Designing a minibinder against a Fusobacterium SH3b protein

How can a small helical protein cover a surface that mixes aromatic rings with acidic side chains? Rings offer nonpolar packing, while carboxylates are costly to bury without a polar partner. That is the problem posed by this site on an SH3b domain-containing protein from Fusobacterium, whose sequence here may represent just one domain.

Target sequence: MKKILMFMMFLILSLTSLAERFVVSSKDGYANLRKEATTNSKVIMKVDNSTQITLLFKNGDWYYVEIFKNNPLLYAEGYIHKSQLELHPETYVVFSKDGYANLRRGTTINSEILDVLDNGEYVTKLDEVGEWYRVEYAAFDGGYIHKSQLKKYTK

Starting binder, 83 residues: MKKRKKIKDKIIEEKLEELRKEFPEEYEKIEKKFIEIAEKYRGSPNVKRELRKYYKEGAESASPELKILARLHLIRFMLKISQ

Backbone model:
Amino acid sequence: MKKILMFMMFLILSLTSLAERFVVSSKDGYANLRKEATTNSKVIMKVDNSTQITLLFKNGDWYYVEIFKNNPLLYAEGYIHKSQLELHPETYVVFSKDGYANLRRGTTINSEILDVLDNGEYVTKLDEVGEWYRVEYAAFDGGYIHKSQLKKYTK
Amino acid sequence: MKKRKKIKDKIIEEKLEELRKEFPEEYEKIEKKFIEIAEKYRGSPNVKRELRKYYKEGAESASPELKILARLHLIRFMLKISQ
Repeated sequence: MKKILMFMMFLILSLTSLAERFVVSSKDGYANLRKEATTNSKVIMKVDNSTQITLLFKNGDWYYVEIFKNNPLLYAEGYIHKSQLELHPETYVVFSKDGYANLRRGTTINSEILDVLDNGEYVTKLDEVGEWYRVEYAAFDGGYIHKSQLKKYTK
Repeated sequence: MKKRKKIKDKIIEEKLEELRKEFPEEYEKIEKKFIEIAEKYRGSPNVKRELRKYYKEGAESASPELKILARLHLIRFMLKISQ
């Protein structure tokens, strides 16, 4: 019971970063962002494939999401059907003996620490440079984490 | 780059102002706490970690609207720190 409760509390603390790992993935090349959780409701906008979204909450098969688009910058929120979303296939989780990983500006242990990510935080791997992964962590933020502190997320 | 940053801030501030009108007490409570954390950890590599911790603790029990409010405050402070 203590181990299960601790696991659930740890999982709860990390769920918001997993919610940021979703992307639009649709056969049509886009998903419809809708005002209501139905196919009959107004389409607010079309959202192109590969667009990162943040899952805020679920209503059955309808995910209420937040979107930031670059240039022009757009903030939007609404419902997207879960069939048009997927977890980014290069999702990794922080898994370190230290209990955290440093997000660094460069690919050395002397590089500036931009952020500190607790175990259980999720990142998207964008590239590999030697023993370092270049990652995106939060919207508009990223850097390098040593490979030894990350595990590829498996469902 | 400066122009993009001003546009990002404007969009977020406009949405926050809408939510401020609906949830004035919650808006001020959340903003005050984020300001406190940002000041306490100014210049520390842990500042974003501490902002996320506060957001996560509040967001788990919040209504959808209050989750959005807290989320937008988090984004606002993350953008300020990441410049």

All structures and effects come from computed models of the interface, with no experimental measurement. Binder helices 1 and 4 initially face target Phe57, Tyr64, Phe68 and Tyr75, while helix 3 faces the stretch around target Asp115. Each design makes substitutions in the current lead, at first the starting binder, and is compared with it.

What happens with Arg4 to His, Ile11 to Phe, Pro45 to Val and Arg49 to His? Arg4 grazes target Asn71, Ile11 and Pro45 touch target Tyr75 and Ile113, and Arg49 forms a salt bridge with target Asp118. Predicted affinity falls sharply. The binder shifts, and His49 makes a hydrogen bond in place of the bridge, probably a poorer match for the acid.

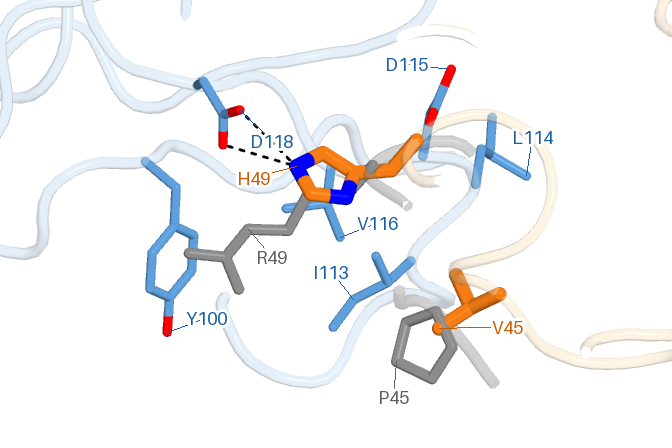
Arg49 to His and Pro45 to Val near target Ile113 and Asp118, with old side chains gray, new ones orange and target residues blue. In every panel, a dashed line is a polar contact in that particular model; the description keeps to bonds found in a majority of the models.

How do Lys15 to Trp and Ile68 to Val fare? Lys15, in helix 1, touches target Tyr75 and pairs with target Glu77; Ile68, in helix 4, meets target Tyr64. The modelled interaction gets weaker. Both new residues land on the target's hydrophobic N-terminal segment, apparently a poor exchange for the aromatic face.

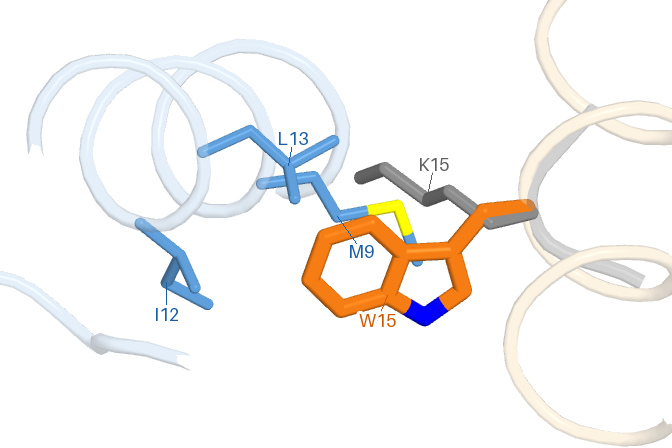
Lys15 to Trp with target Met9, Ile12 and Leu13.

What follows from Pro45 to Ala, Arg52 to Phe, Ile75 to Glu and Ser82 to His? Arg52, in helix 3, bridges to target Asp115 and hydrogen-bonds to target Tyr137 and the Val116 backbone. The other three touch target Ile113, Phe68 and, faintly, Asp141, respectively. The design is far inferior by the score, with no reliable placement. Phenylalanine cannot reproduce arginine's polar network, one plausible cause among several.

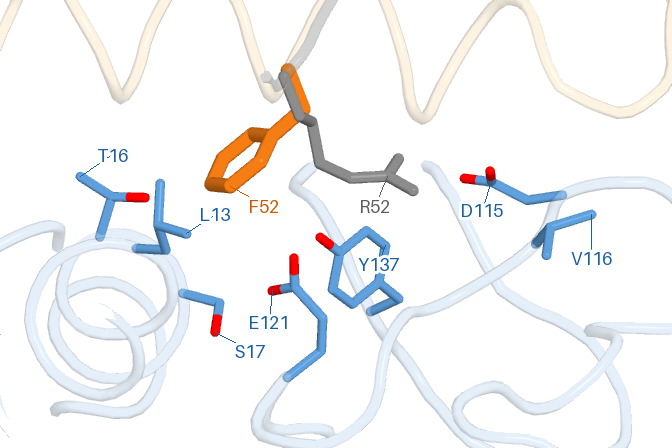
Arg52 to Phe, overlaid near target Asp115, Val116 and Tyr137.

Does the interface change with Ile7 to Val and Lys48 to Glu? Ile7 rests on target Leu73, and Lys48 lies against target Asp115 while pairing with target Asp141. Predicted affinity decreases greatly, and the binder's position becomes uncertain. A glutamate between two aspartates probably repels them.

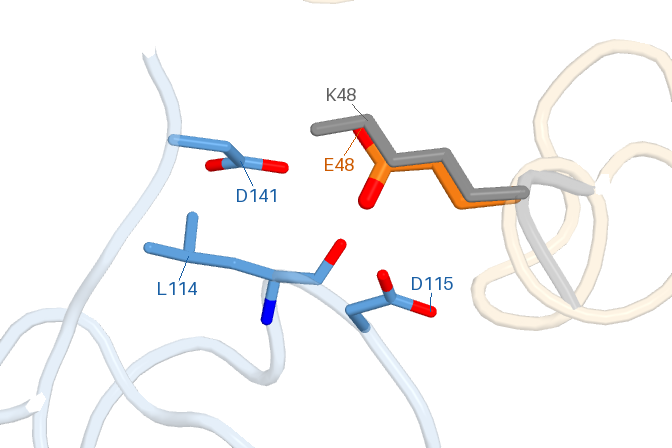
Lys48 to Glu, overlaid near target Asp115 and Asp141.

What about Arg4 to Met, Lys48 to Arg, Tyr55 to Arg and Ile68 to Val? Arg4 brushes target Asn71, Lys48 pairs with target Asp141, Tyr55 has no steady partner, and Ile68 touches target Tyr64. The modelled interface deteriorates badly. In a shifted arrangement Arg55 pairs with target Glu20, but Arg48 misses target Asp141, suggesting that keeping a charge need not preserve its geometry.

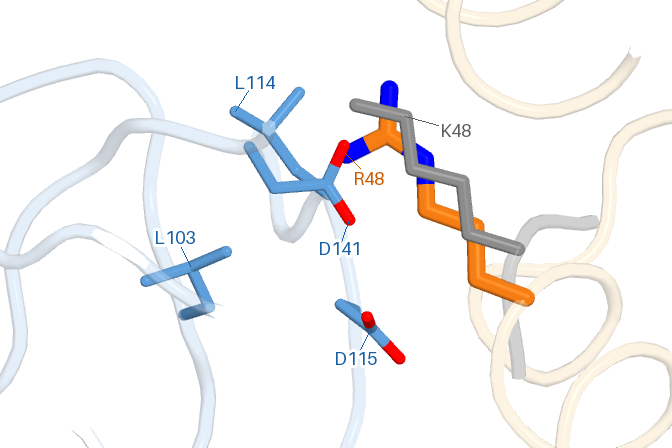
Lys48 to Arg with target Asp115 and Asp141.

How does the binder respond to Lys15 to Ala, Pro45 to Trp, Lys56 to Thr and Glu60 to Asn? The lysines pair with target Glu77 and Glu121, respectively, Pro45 touches target Ile113, and Glu60 has no regular contact. Predicted affinity falls steeply, leaving no dependable model of the complex. Removing two salt bridges while enlarging a loop residue may be too disruptive.

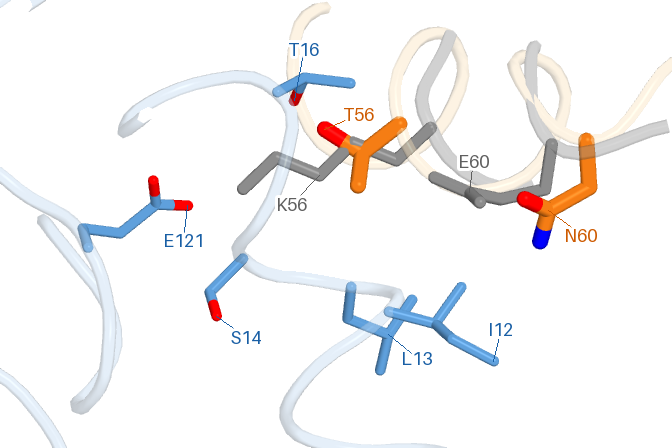
Lys56 to Thr and Glu60 to Asn, overlaid near target Leu13 and Glu121.

What do Val47 to Leu and Tyr55 to His do? Neither original helix 3 residue touches the target consistently. The design is inferior by the score. His55 reaches target Leu18 and binder Met78 meets target Phe140, so the contacts do not explain the decline.

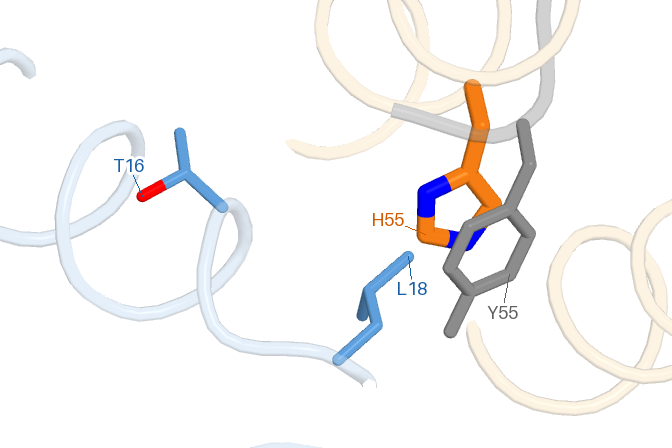
Tyr55 to His with target Thr16 and Leu18.

What is the effect of Arg4 to Tyr, Ile11 to His, Tyr55 to Ile and Ile75 to Val? Arg4 skims target Asn71, Tyr55 lacks a partner, and the isoleucines touch target Tyr75 and Phe68, respectively. Predicted affinity is about unchanged, and the current lead stays. Tyr4 meets target Phe68, Ile55 reaches target Leu18, and binder Lys8 pairs with target Glu66. These gains may offset losing the bridge from Lys15 to target Glu77.

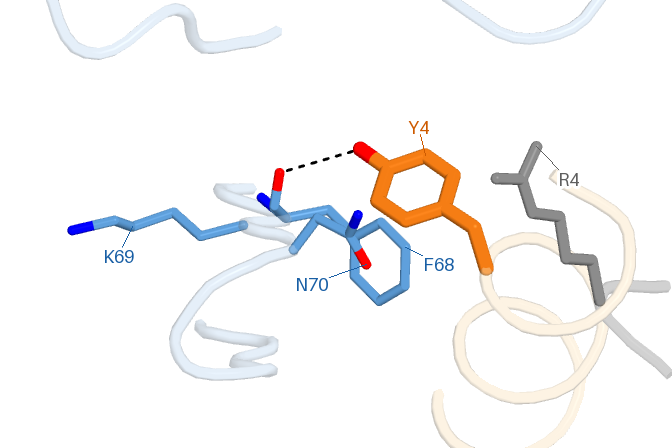
Arg4 to Tyr with target Phe68 and Asn70.

Where do Pro45 to Asn, Asn46 to Asp, Glu60 to Lys and Ile68 to Leu take the design? Pro45 and Ile68 touch target Ile113 and Tyr64, Asn46 grazes target Val116, and Glu60 has no partner. The modelled interaction gets weaker. Leu68 trades the ring for target Glu77, whose charge it cannot satisfy, and Asp46 adds negative charge near an acidic patch. Either could contribute.

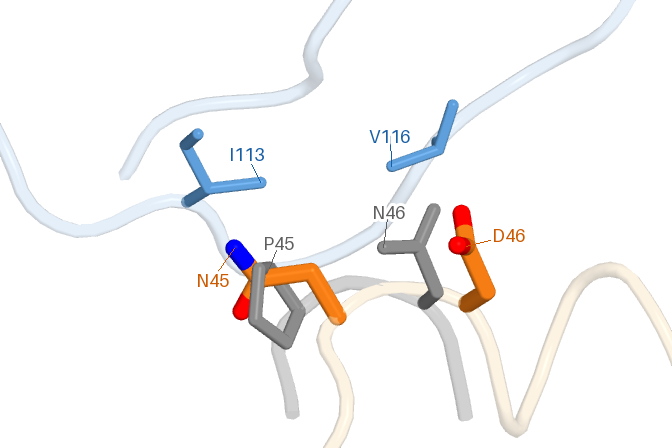
Pro45 to Asn and Asn46 to Asp with target Ile113 and Val116.

What results from Pro45 to Glu, Lys48 to Asn, Pro64 to Leu and Arg71 to Leu? The prolines touch target Ile113 and Phe57, Lys48 pairs with target Asp141, and Arg71 with target Glu20 and Glu66. Predicted affinity decreases. The binder shifts, Asn48 hydrogen-bonds to target Asp115, and Leu71 only brushes target Leu18 and Leu56. The lost bridges seem to receive little compensation.

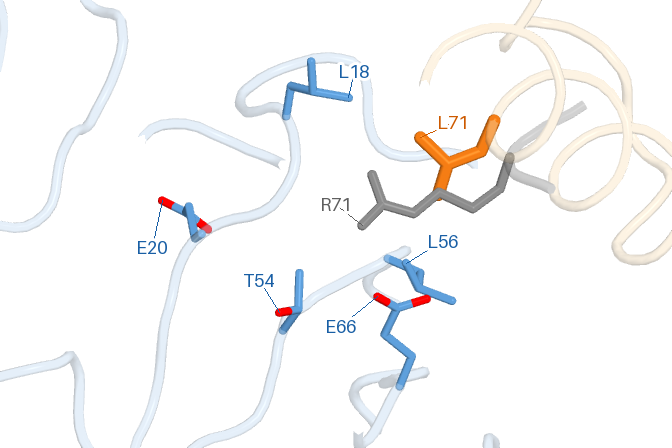
Arg71 to Leu with target Leu18, Glu20, Leu56 and Glu66.

How do Arg4 to Ile, Ile11 to Val, Arg52 to Glu and Lys67 to Arg compare? Arg4 grazes target Asn71, Ile11 touches target Tyr75, Arg52 holds target Asp115, Val116 and Tyr137, and Lys67 has no steady contact. The modelled interface deteriorates severely, and no convincing arrangement emerges. Reversing the charge beside target Asp115 is a likely contributor.

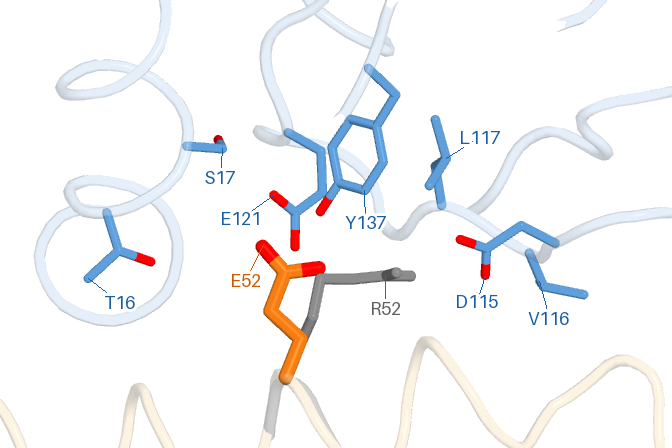
Arg52 to Glu, overlaid near target Asp115, Glu121 and Tyr137.

What comes of Arg49 to Leu and Leu72 to Trp? Arg49 lies on target Val116 and pairs with target Asp118, while Leu72 touches target Tyr75. This design is far inferior by the score and cannot be placed reliably. Leucine cannot pair with an acid, and tryptophan may crowd the tyrosine.

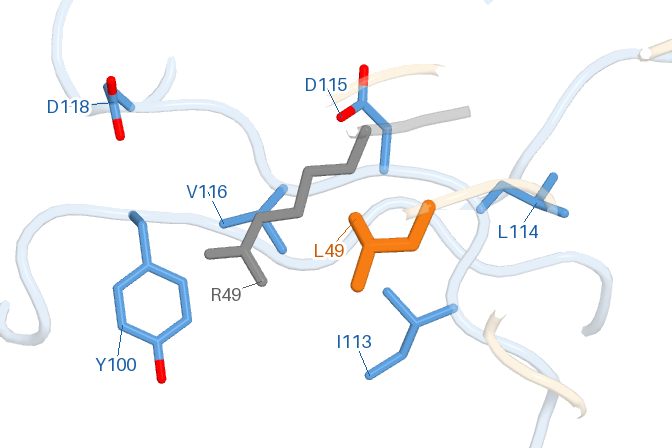
Arg49 to Leu near target Val116 and Asp118.

What happens with Ile7 to Phe, Pro45 to Ile, Lys56 to Leu and Arg71 to Glu? The first two touch target Leu73 and Ile113. Lys56 pairs with target Glu121, and Arg71 with target Glu20 and Glu66. Predicted affinity falls a long way, with the binder's location unresolved. Stripping positive charge from two helices probably spoils the match to these acids.

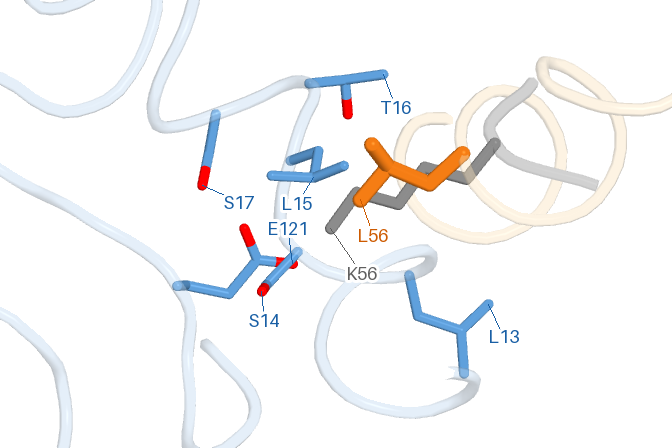
Lys56 to Leu, overlaid near target Leu13, Thr16 and Glu121.

How do Lys15 to Pro and Arg71 to Glu behave together? Lys15 pairs with target Glu77, and Arg71 with target Glu20 and Glu66. The modelled interaction gets weaker. The binder sits differently, with Glu71 hydrogen-bonded to the backbone of target Thr16. Repulsion may displace it, and proline may distort helix 1.

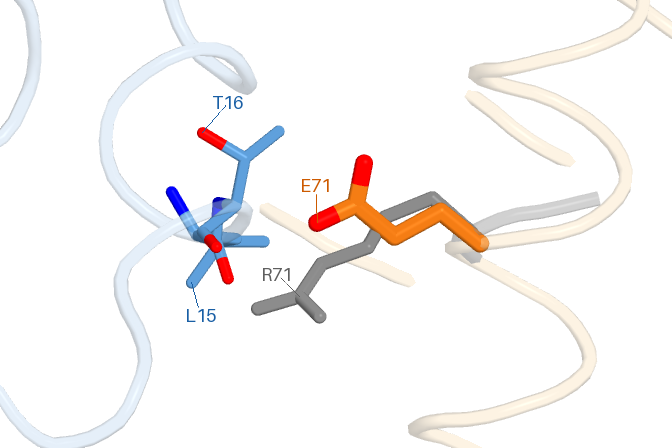
Arg71 to Glu with target Leu15 and Thr16.

What about Arg49 to His, Lys56 to Arg, Pro64 to Val and Arg71 to His? Arg49 pairs with target Asp118, Lys56 with target Glu121, and Arg71 with target Glu20 and Glu66; Pro64 touches target Phe57. Predicted affinity decreases. Arg56 preserves its bridge, but His49 only hydrogen-bonds to target Asp118 and His71 moves to target Leu18. Mostly neutral histidines probably suit the acids less well.

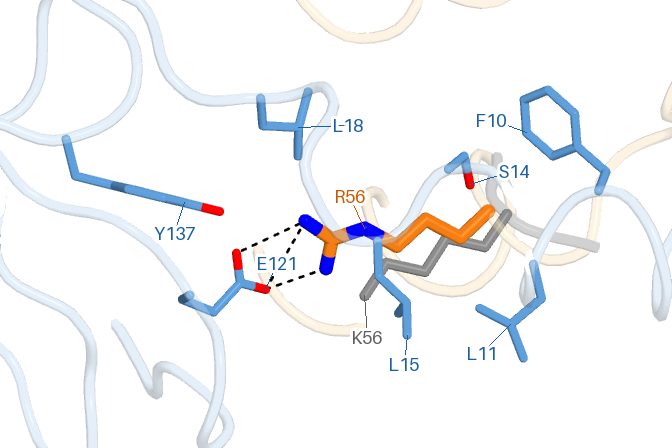
Lys56 to Arg with target Leu18 and Glu121.

What follows from Arg4 to Lys, Ile11 to Val, Arg49 to Ala and Leu72 to Val? Arg4 brushes target Asn71, Ile11 and Leu72 share target Tyr75, and Arg49 pairs with target Asp118. The modelled interface deteriorates greatly. Both valines still reach the ring, but Ala49 cannot reach the acid, and Lys48 loses target Asp141. A loosened helix 3 is a plausible explanation.

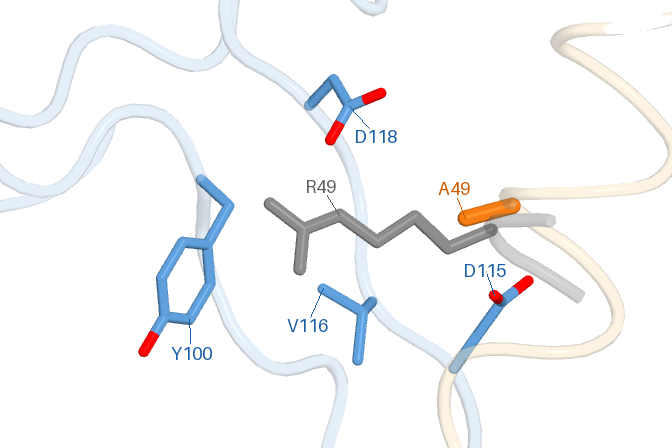
Arg49 to Ala with target Asp115, Val116 and Asp118.

How do Ile68 to Gln and His73 to Leu fare? Both lie in helix 4, where Ile68 touches target Tyr64 and His73 has no steady partner. Predicted affinity rises, and this design becomes the current lead. Gln68 meets target Phe57 and Lys58, while Leu73 makes no regular contact. The binder shifts, pairing Arg4 with target Glu66 and Lys8 with target Glu20, though Lys15 and Lys48 lose their bridges. Glutamine may suit this partly polar surface, but its effect cannot be separated from the leucine's.

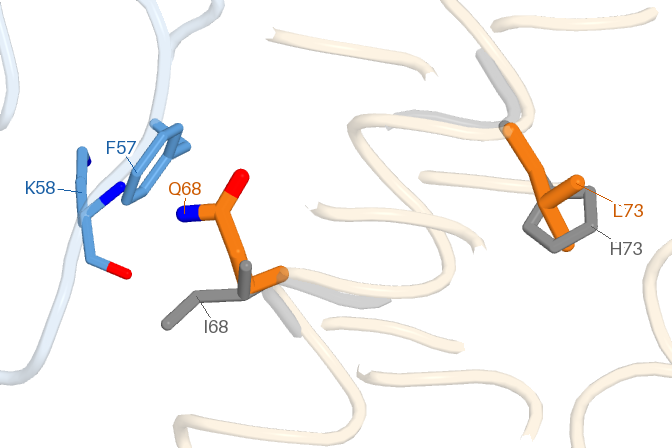
Ile68 to Gln and His73 to Leu with target Phe57 and Lys58.

What do Arg4 to Ile, Ile11 to Tyr, Lys48 to Trp and Lys56 to Asn do to this lead? Arg4 now pairs with target Glu66, Ile11 lies against target Leu56, Phe57, Tyr64 and Glu77, Lys48 touches target Asp115 and Phe140, and Lys56 pairs with target Glu121. The modelled interaction gets much weaker. Tyr11 hydrogen-bonds to target Glu77, but that probably cannot repay the lost bridges at positions 4 and 56 or a bulky ring against target Asp115.

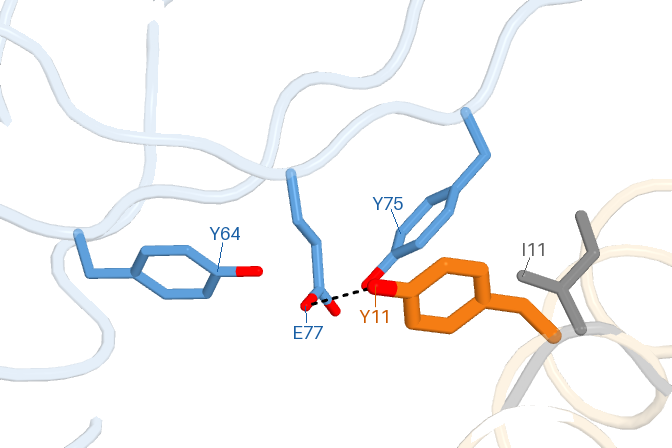
Ile11 to Tyr with target Tyr64, Tyr75 and Glu77.

What results from Arg4 to Glu, Lys8 to Tyr, Leu51 to Ala and Arg71 to Ile? Arg4 pairs with target Glu66, Lys8 and Arg71 both pair with target Glu20, and Leu51 has no steady contact. The design is superior by the score and becomes the current lead. After another shift, Tyr8 hydrogen-bonds to target Glu66 and nestles among target Phe68, Tyr75, Ala139 and Phe140. Glu4 hydrogen-bonds to target Asn70, and Ile71 rests on target Leu56. Tyrosine plausibly serves both rings and acid at once, although no design tests it alone.

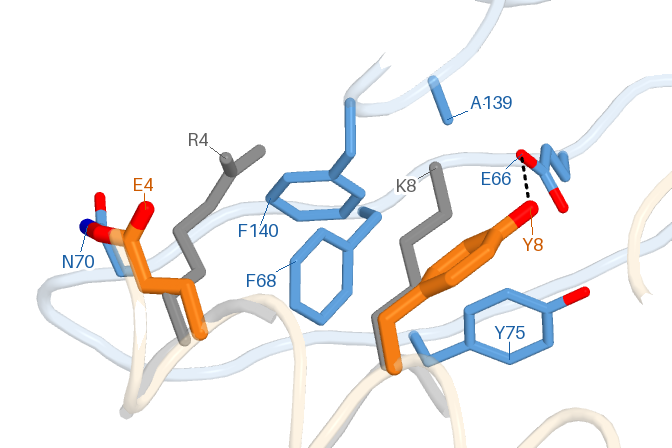
Lys8 to Tyr and Arg4 to Glu with target Glu66, Phe68, Asn70, Tyr75 and Phe140.

This lead is the best design overall, far superior to the start by the score and modelled with confidence. It carries Arg4 to Glu, Lys8 to Tyr, Leu51 to Ala, Ile68 to Gln, Arg71 to Ile and His73 to Leu.

Final sequence: MKKEKKIYDKIIEEKLEELRKEFPEEYEKIEKKFIEIAEKYRGSPNVKREARKYYKEGAESASPELKQLAILLLIRFMLKISQ

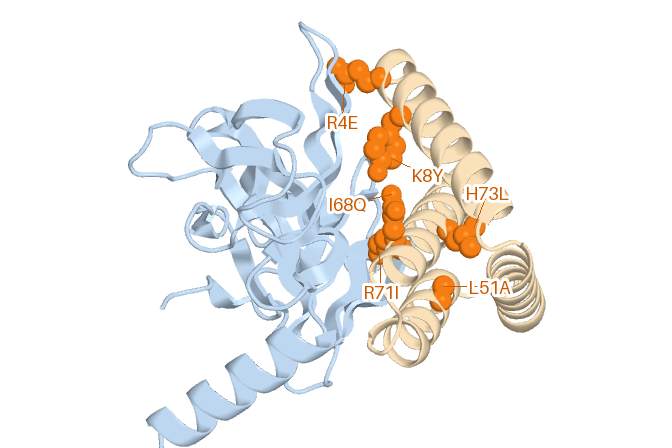
The final complex, with the target pale blue, the binder pale orange and substituted side chains as orange spheres.

What does this target want? The predictions favor positive side chains along binder helix 3: Lys48 for target Asp115 and Asp141, Arg49 for target Asp118, Arg52 for target Asp115, Glu121 and Tyr137, and lysine or possibly arginine at 56 for target Glu121. On helix 1 they favor Tyr8, with its ring and hydroxyl, and isoleucines at 7, 11 and 12 against target Phe68 and Tyr75. On helix 4, the favored design uses Gln68 to hydrogen-bond to target Tyr64 and Glu77, with Pro64 on target Phe57 and Ile71 on target Leu56.

The predictions discourage acidic or neutral replacements for the basic residues of helix 3, and no design replacing Pro45 does well. Salt bridges at binder positions 4, 8 and 71 appear exchangeable when other packing and hydrogen bonds take their place. Because substitutions always come in groups, each of these preferences remains an inference.